User: What is the target, and where does the binder sit?

Advisor: The target is bacterial 2-amino-4-hydroxy-6-hydroxymethyldihydropteridine pyrophosphokinase, an enzyme of folate synthesis. The site spans short strands, helices and loops, mixing hydrophobic and charged side chains. All structures and binding outcomes here are computed, with no experiments behind them.

User: The target sequence is: MERVFISAGSNLGDRQANLERALVTLDMKGVLLKKRSSLFETEPVGFRDQPWFLNMAVEVETYMPALDLLKVCHEIENAHGRVRTFRGAPRSLDLDILFYGDRVIHTDGLRIPHPRLTERRFVLEPLAEIAPEFVHPLLGESVRRLLEVCPDIAVVRPFNRGDVPR

The starting 68-residue minibinder, our first baseline, is: MGIVERLKARIEEKLEELRKARLSKDAKQRAIYKFIYDIVYGDFGLTPEEFEELVSFVKSIIKTRKEL

Predicted complex (target, then binder):
């Protein structure tokens, strides 16, 4: 059984519902949820004129090989597009495998550890909340240290549901 | 041809370059991460055995060169 970290993001539709449904579907497919981060609202990188994201990180456990897990992630992403009924299934969910145990993988369109995690604050902030001491198997650095040296200055802030002040 | 040996040599050369550079510790670390990532995940046509050799080399050199 492998310890896996996944980054989940959504910037279209009901962002929080998209993320919650993705987690339910992962569980239904035998990908056991162990920890989840808080939700973070994050500034888009690249194209500035798109809606802001909600991002989170999750720790899961699975017996599923890494390539099969990638296929499951793609299936979930596609189902969210098909569940959105308004023509052409807008892209409403991203699932990225960040780490798969201590393995370094480069095959068939799969690169683990995720190639850009060290440069993405919207990945590292949620991940550091749930696994700050996890060591990058290639770079030998903790997630906390990776966040400390991360060059990304994009805004990442805690997300409150906004509709229920506490 | 020795593609893996050439990649190992490029990594060693970069580490020495950064050792000499007048950069902060954090800036050196970011440069090392980007460079290692570009080498390990670059499209160099490595066989599975060559890839594992490169990964093992990277893990080893990172462990022995904690600071620049």
């Amino acid at each position: 059984m492998e310890r896996v970290f996944i980054s989940a993001g959504s910037n279209l539709g009901d962002r929080q519902a998209n993320l919650e449904r993705a987690l339910v579907t992962l569980d239904m497919k035998g990908v056991l949820l162990k920890k989840r981060s808080s939700l973070f609202e994050t500034e888009p990188v690249g194209f500035r004129d798109q809606p802001w994201f909600l991002n989170m990180a999750v720790e899961v456990e699975t017996y599923m090989p890494a390539l099969d897990l990638l296929k499951v992630c793609h299936e979930i992403e596609n189902a969210h597009g098909r569940v959105r009924t308004f023509r052409g299934a807008p892209r409403s969910l991203d699932l990225d495998i960040l780490f798969y145990g201590d393995r370094v993988i480069h095959t068939d369109g799969l690169r683990i550890p995720h190639p850009r995690l060290t440069e993405r604050r919207f990945v590292l902030e949620p991940l550091a909340e749930i696994a700050p001491e996890f060591v990058h198997p290639l770079l030998g650095e903790s997630v906390r240290r990776l966040l400390e040296v991360c060059p990304d200055i994009a805004v990442v802030r805690p997300f409150n549901r906004g509709d229920v002040p506490r | 041809m020795g593609i893996v040996e050439r990649l190992k040599a490029r990594i060693e050369e970069k580490l020495e370059e950064l050792r000499k550079a007048r950069l902060s510790k954090d800036a050196k670390q970011r440069a090392i991460y980007k460079f290692i990532y570009d080498i390990v995940y670059g499209d160099f046509g490595l066989t599975p055995e060559e890839f594992e050799e490169l990964v093992s080399f990277v893990k080893s050199i990172i462990k022995t060169r904690k600071e620049l």

In the binder's helix 3, Val58 rests against target Leu138. Should Val58Tyr count as a gain in predicted binding?

Advisor: No, it is predicted to lose binding. Tyrosine still meets Leu138, so the extra bulk may simply fit less well.

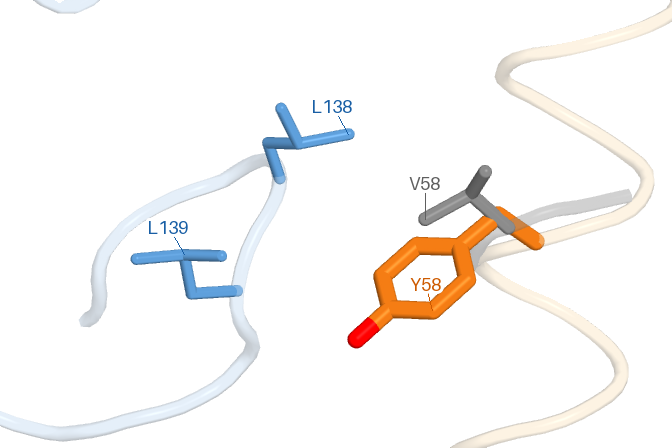
Val58Tyr near target Leu138 and Leu139, with the old side chain gray, the new one orange and target residues blue. Only one of the repeated predictions is pictured each time, with dashes for its possible hydrogen bonds; only those that persist from model to model count as bonds in the text.

User: Binder Tyr41, in helix 2, touches target His106 and Arg111 and hydrogen-bonds to the Ile112 backbone. Could Tyr41Ser weaken the interaction?

Advisor: Yes, weakening is expected. Serine makes only a backbone hydrogen bond to Arg111, and probably cannot replace the ring's packing.

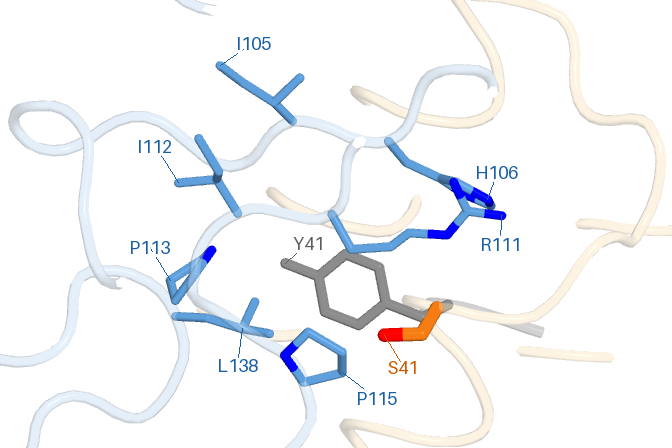
Tyr41Ser near target His106, Arg111 and Ile112.

User: Binder Tyr37 lies against target Pro115, one turn from Tyr41. Does Tyr37Phe with Tyr41Gln strengthen binding?

Advisor: No, modelled binding gets weaker. Phe37 touches target Pro115, Thr118, His136 and Leu139, while Gln41 meets Arg111 and Pro115 but lacks the His106 and Ile112 contacts. Losing the ring at 41 may again matter, though neither swap is isolated.

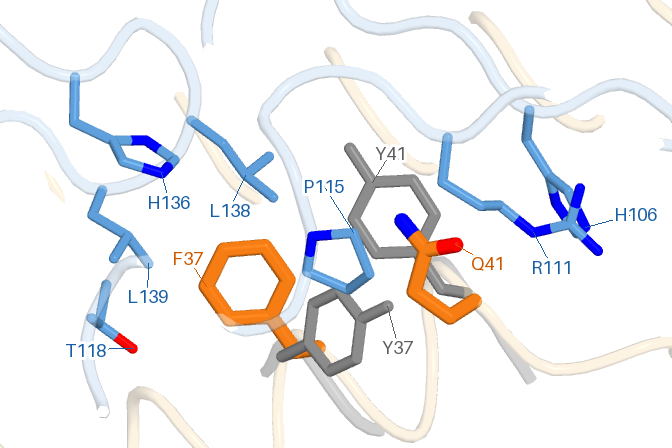
Tyr37Phe and Tyr41Gln near target Arg111, Pro115 and His136.

User: Binder Tyr33, also in helix 2, covers target Leu139, Glu141, Leu146 and Val149. After Tyr33Val, does binding go down?

Advisor: Yes, predicted binding drops. Valine keeps Leu139 and picks up Thr118, but seems too short to span the rest of that patch.

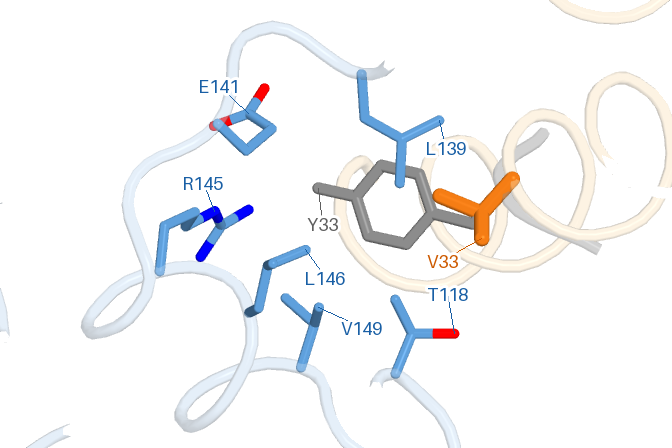
Tyr33Val near target Leu139, Glu141, Leu146 and Val149.

User: Binder Lys59, in helix 3, only grazes target Asp102, Val104 and Pro137. Is Lys59Leu a gain-of-binding mutant?

Advisor: No, it is computed to lose binding. Leucine gains contact with target Leu138, so the contacts do not explain the loss.

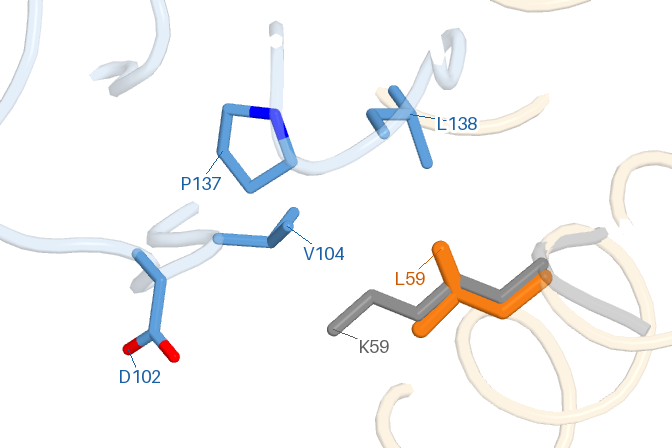
Lys59Leu near target Asp102, Val104, Pro137 and Leu138.

User: One turn along, binder Ile62 just brushes target Leu138 and Leu139. Could Ile62Trp weaken the interaction?

Advisor: That is unlikely; the prediction is far stronger binding, and this mutant becomes the baseline. Tryptophan lies against Leu139 and Gly140 and hydrogen-bonds to the Leu138 backbone. Its large ring probably bridges a gap to this loop, offering both a broad surface and an NH donor.

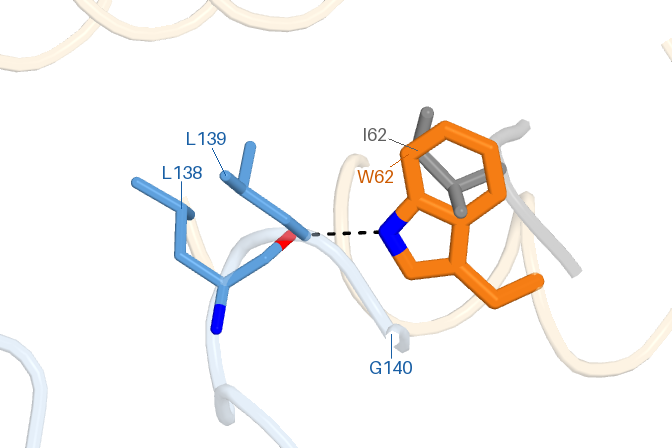
Ile62Trp near target Leu138, Leu139 and Gly140.

User: Binder Tyr33 now touches target Leu139, Glu141 and Leu146. Binder Val40 meets Leu138 and makes a backbone hydrogen bond to His106. Does Tyr33Val with Val40Asp strengthen binding?

Advisor: No, predicted binding is far weaker. The binder cannot be placed reliably, so its new contacts are unknown. Putting a charge beside hydrophobic Leu138 plausibly compounds the loss of the Tyr33 ring.

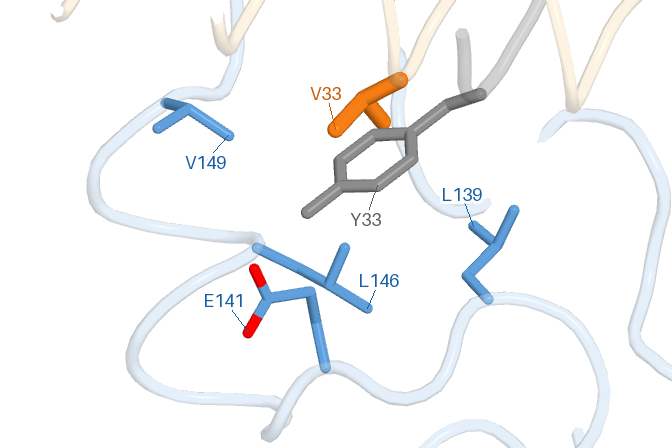
Tyr33Val near target Leu139, Glu141 and Leu146.

User: In helix 2, binder Arg30 contacts target Val149 and Pro151, hydrogen-bonding to the Val149 backbone, while binder Ile36 touches Leu138 and Leu139. After Arg30Ala with Ile36Lys, does binding fall?

Advisor: Yes, it is expected to fall. Alanine hardly reaches Val149, and lysine keeps only Leu139. The shorter side chain at 30, the charge near the leucines, or both could be responsible.

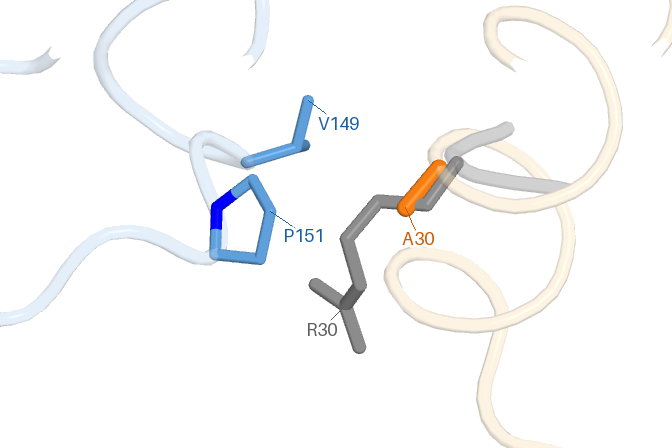
Arg30Ala near target Val149 and Pro151.

User: Binder Gln29, in helix 2, hydrogen-bonds to target Arg145. Should Gln29Lys be considered a gain?

Advisor: No, the predicted effect is neutral, and the baseline stays. Lysine forms a salt bridge with target Glu141 instead, apparently trading one polar contact for another of similar worth.

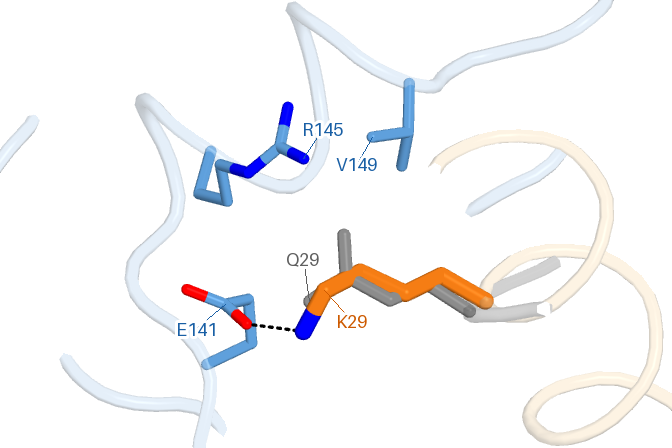
Gln29Lys near target Glu141 and Arg145.

User: Binder Arg6, in helix 1, has no lasting target contact. Binder Tyr41 now touches target His106, Arg111 and Pro115 and hydrogen-bonds to the Ile112 and Pro113 backbones. Could Arg6Glu with Tyr41Phe weaken the interaction?

Advisor: Probably not; the pair is predicted to strengthen it, and both swaps join the baseline. Phe41 sits against target Val104, His106, Arg111 and Ile112, while binder Tyr37 gains a hydrogen bond to the Pro113 backbone. The ring at 41 thus seems sufficient without its hydroxyl. Glu6 makes no stable contact, but its charge could still contribute.

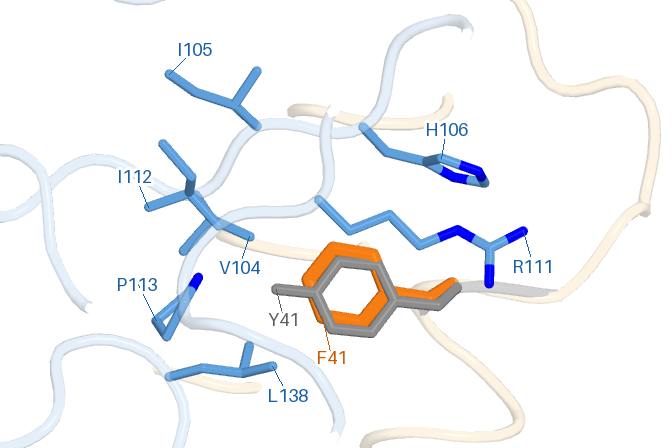
Tyr41Phe near target Val104, His106, Arg111 and Ile112.

User: Binder Tyr37 now hydrogen-bonds to target His136 and the Pro113 and His114 backbones, and also touches Pro115 and Leu139. Binder Phe51, in helix 3, meets Val104 and His106. Does Tyr37Phe with Phe51Trp strengthen binding?

Advisor: No, computed binding weakens. Phe37 loses those hydrogen bonds but adds target Thr118 and Leu138, Trp51 adds Ile105, and binder Phe41 trades Ile112 for Pro115. The altered packing may fit less well, but the two swaps' effects cannot be separated.

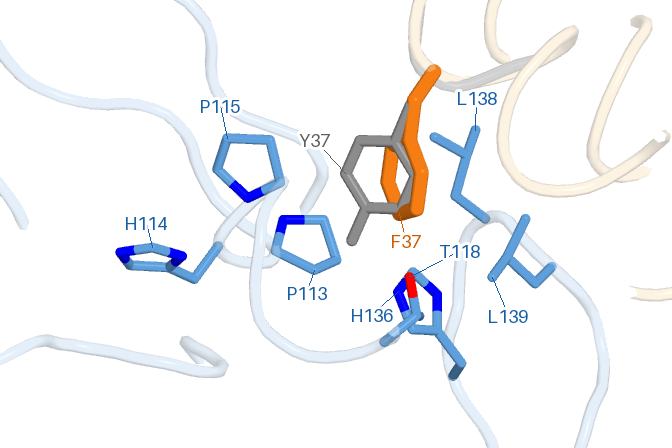
Tyr37Phe near target Pro113, His114, Pro115 and His136.

User: Binder Arg65, late in helix 3, has no persistent target contact. After Arg65Met, does binding go down?

Advisor: No, predicted binding goes up, making this the baseline. Methionine reaches target Leu139, binder Trp62 adds packing against Pro137 and Leu138, and binder Lys66 hydrogen-bonds to the Gly140 backbone. Replacing arginine with a nonpolar residue may help this helix end settle against the loop.

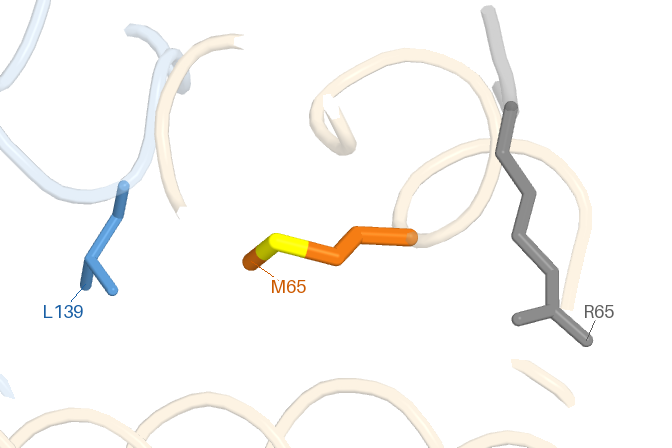
Arg65Met near target Leu139, with the old binder laid onto the new pose.

User: Binder Tyr37 still hydrogen-bonds to target Pro113, His114 and His136. Should Tyr37Met count as a gain?

Advisor: No, modelled binding is about the same, so tyrosine stays. Methionine lacks those bonds but keeps contact with target Pro115, His136 and Leu139. A new salt bridge from binder Lys34 to target Glu119 may help compensate.

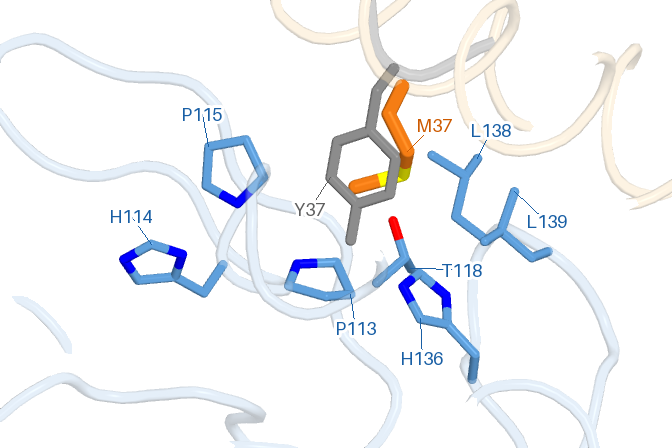
Tyr37Met near target Pro115, His136 and Leu139.

User: Binder Val58 touches target Leu138, and binder Lys59 skims Pro137. Could Val58Phe with Lys59Ile weaken the interaction?

Advisor: Yes, it is predicted to. The new side chains reach no new partners. An aromatic ring at 58 or a hydrophobic replacement at 59 may be unwelcome, as the earlier single swaps suggest, though the contacts show no clear cause.

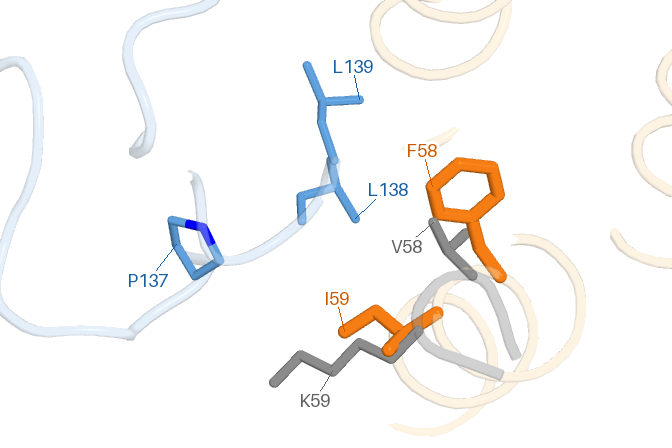
Val58Phe and Lys59Ile near target Pro137, Leu138 and Leu139.

User: Binder Tyr37 retains its hydrogen bonds, and binder Phe41 touches target Val104, His106, Arg111 and Ile112. Does Tyr37Val with Phe41Tyr strengthen binding?

Advisor: No, expected binding stays about the same, and the baseline holds. Val37 keeps only target Pro115 and Leu139, while Tyr41 hydrogen-bonds to the Ile112 and Pro113 backbones. Those bonds, plus a salt bridge from binder Lys34 to target Glu119, may offset the losses.

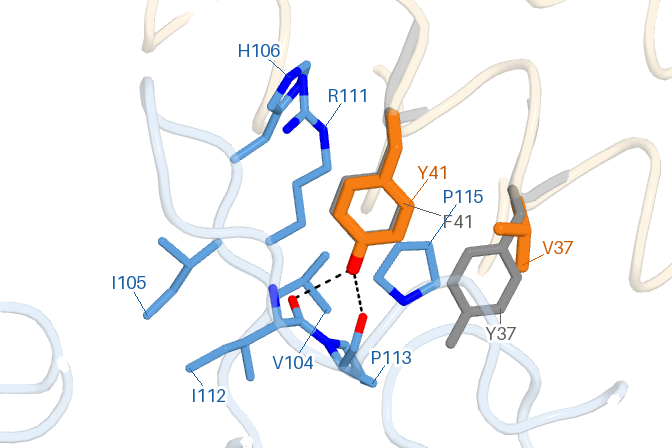
Tyr37Val and Phe41Tyr near target Ile112, Pro113 and Pro115.

User: Binder Met65 leans on target Leu139. After Met65Val, does binding drop?

Advisor: No, it stays level in the prediction, and methionine is kept. Valine loses steady contact, while binder Lys66 gains target Glu141. This suggests that removing arginine matters more than touching Leu139 from here.

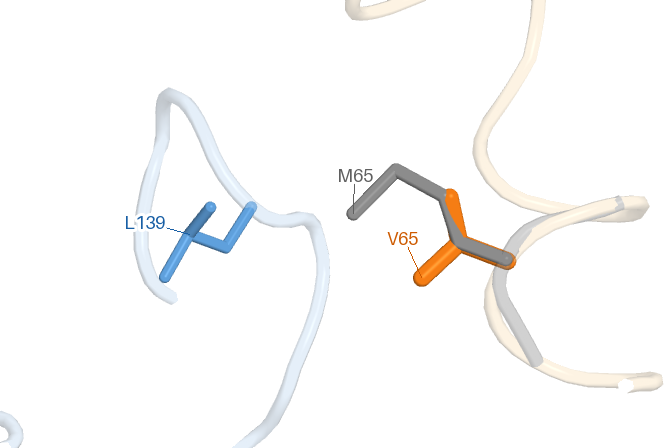
Met65Val near target Leu139.

User: Which design comes out best overall?

Advisor: The one carrying Arg6Glu, Tyr41Phe, Ile62Trp and Arg65Met. It is predicted to bind far better than the start, with a confidently modelled interface.

Its sequence is: MGIVEELKARIEEKLEELRKARLSKDAKQRAIYKFIYDIVFGDFGLTPEEFEELVSFVKSIWKTMKEL

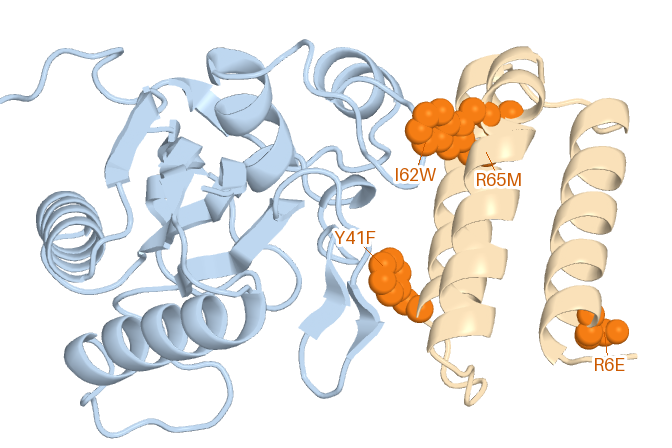
The final complex, with the target pale blue, the binder pale orange and side chains that differ from the start as orange spheres.

User: What does this target want from a binder?

Advisor: The predictions favor hydrophobic coverage of the target's Leu138 and Leu139 loop by helices 2 and 3. On the binder, tryptophan at 62 gives the largest gain, Tyr33 spans the patch toward target Leu146, and an aromatic ring at 41 covers target His106 and Arg111. Position 65 does well with methionine or valine. Position 37 accepts tyrosine or methionine, and 29 takes glutamine or lysine.

They also favor keeping binder Arg30, Ile36, Val40 and Phe51, although that evidence comes only from paired swaps. They argue against replacing the rings at 33 or 41 with smaller side chains, placing aromatics at 58, making Lys59 hydrophobic and, more tentatively, putting charges at 36 or 40 beside the target's leucines.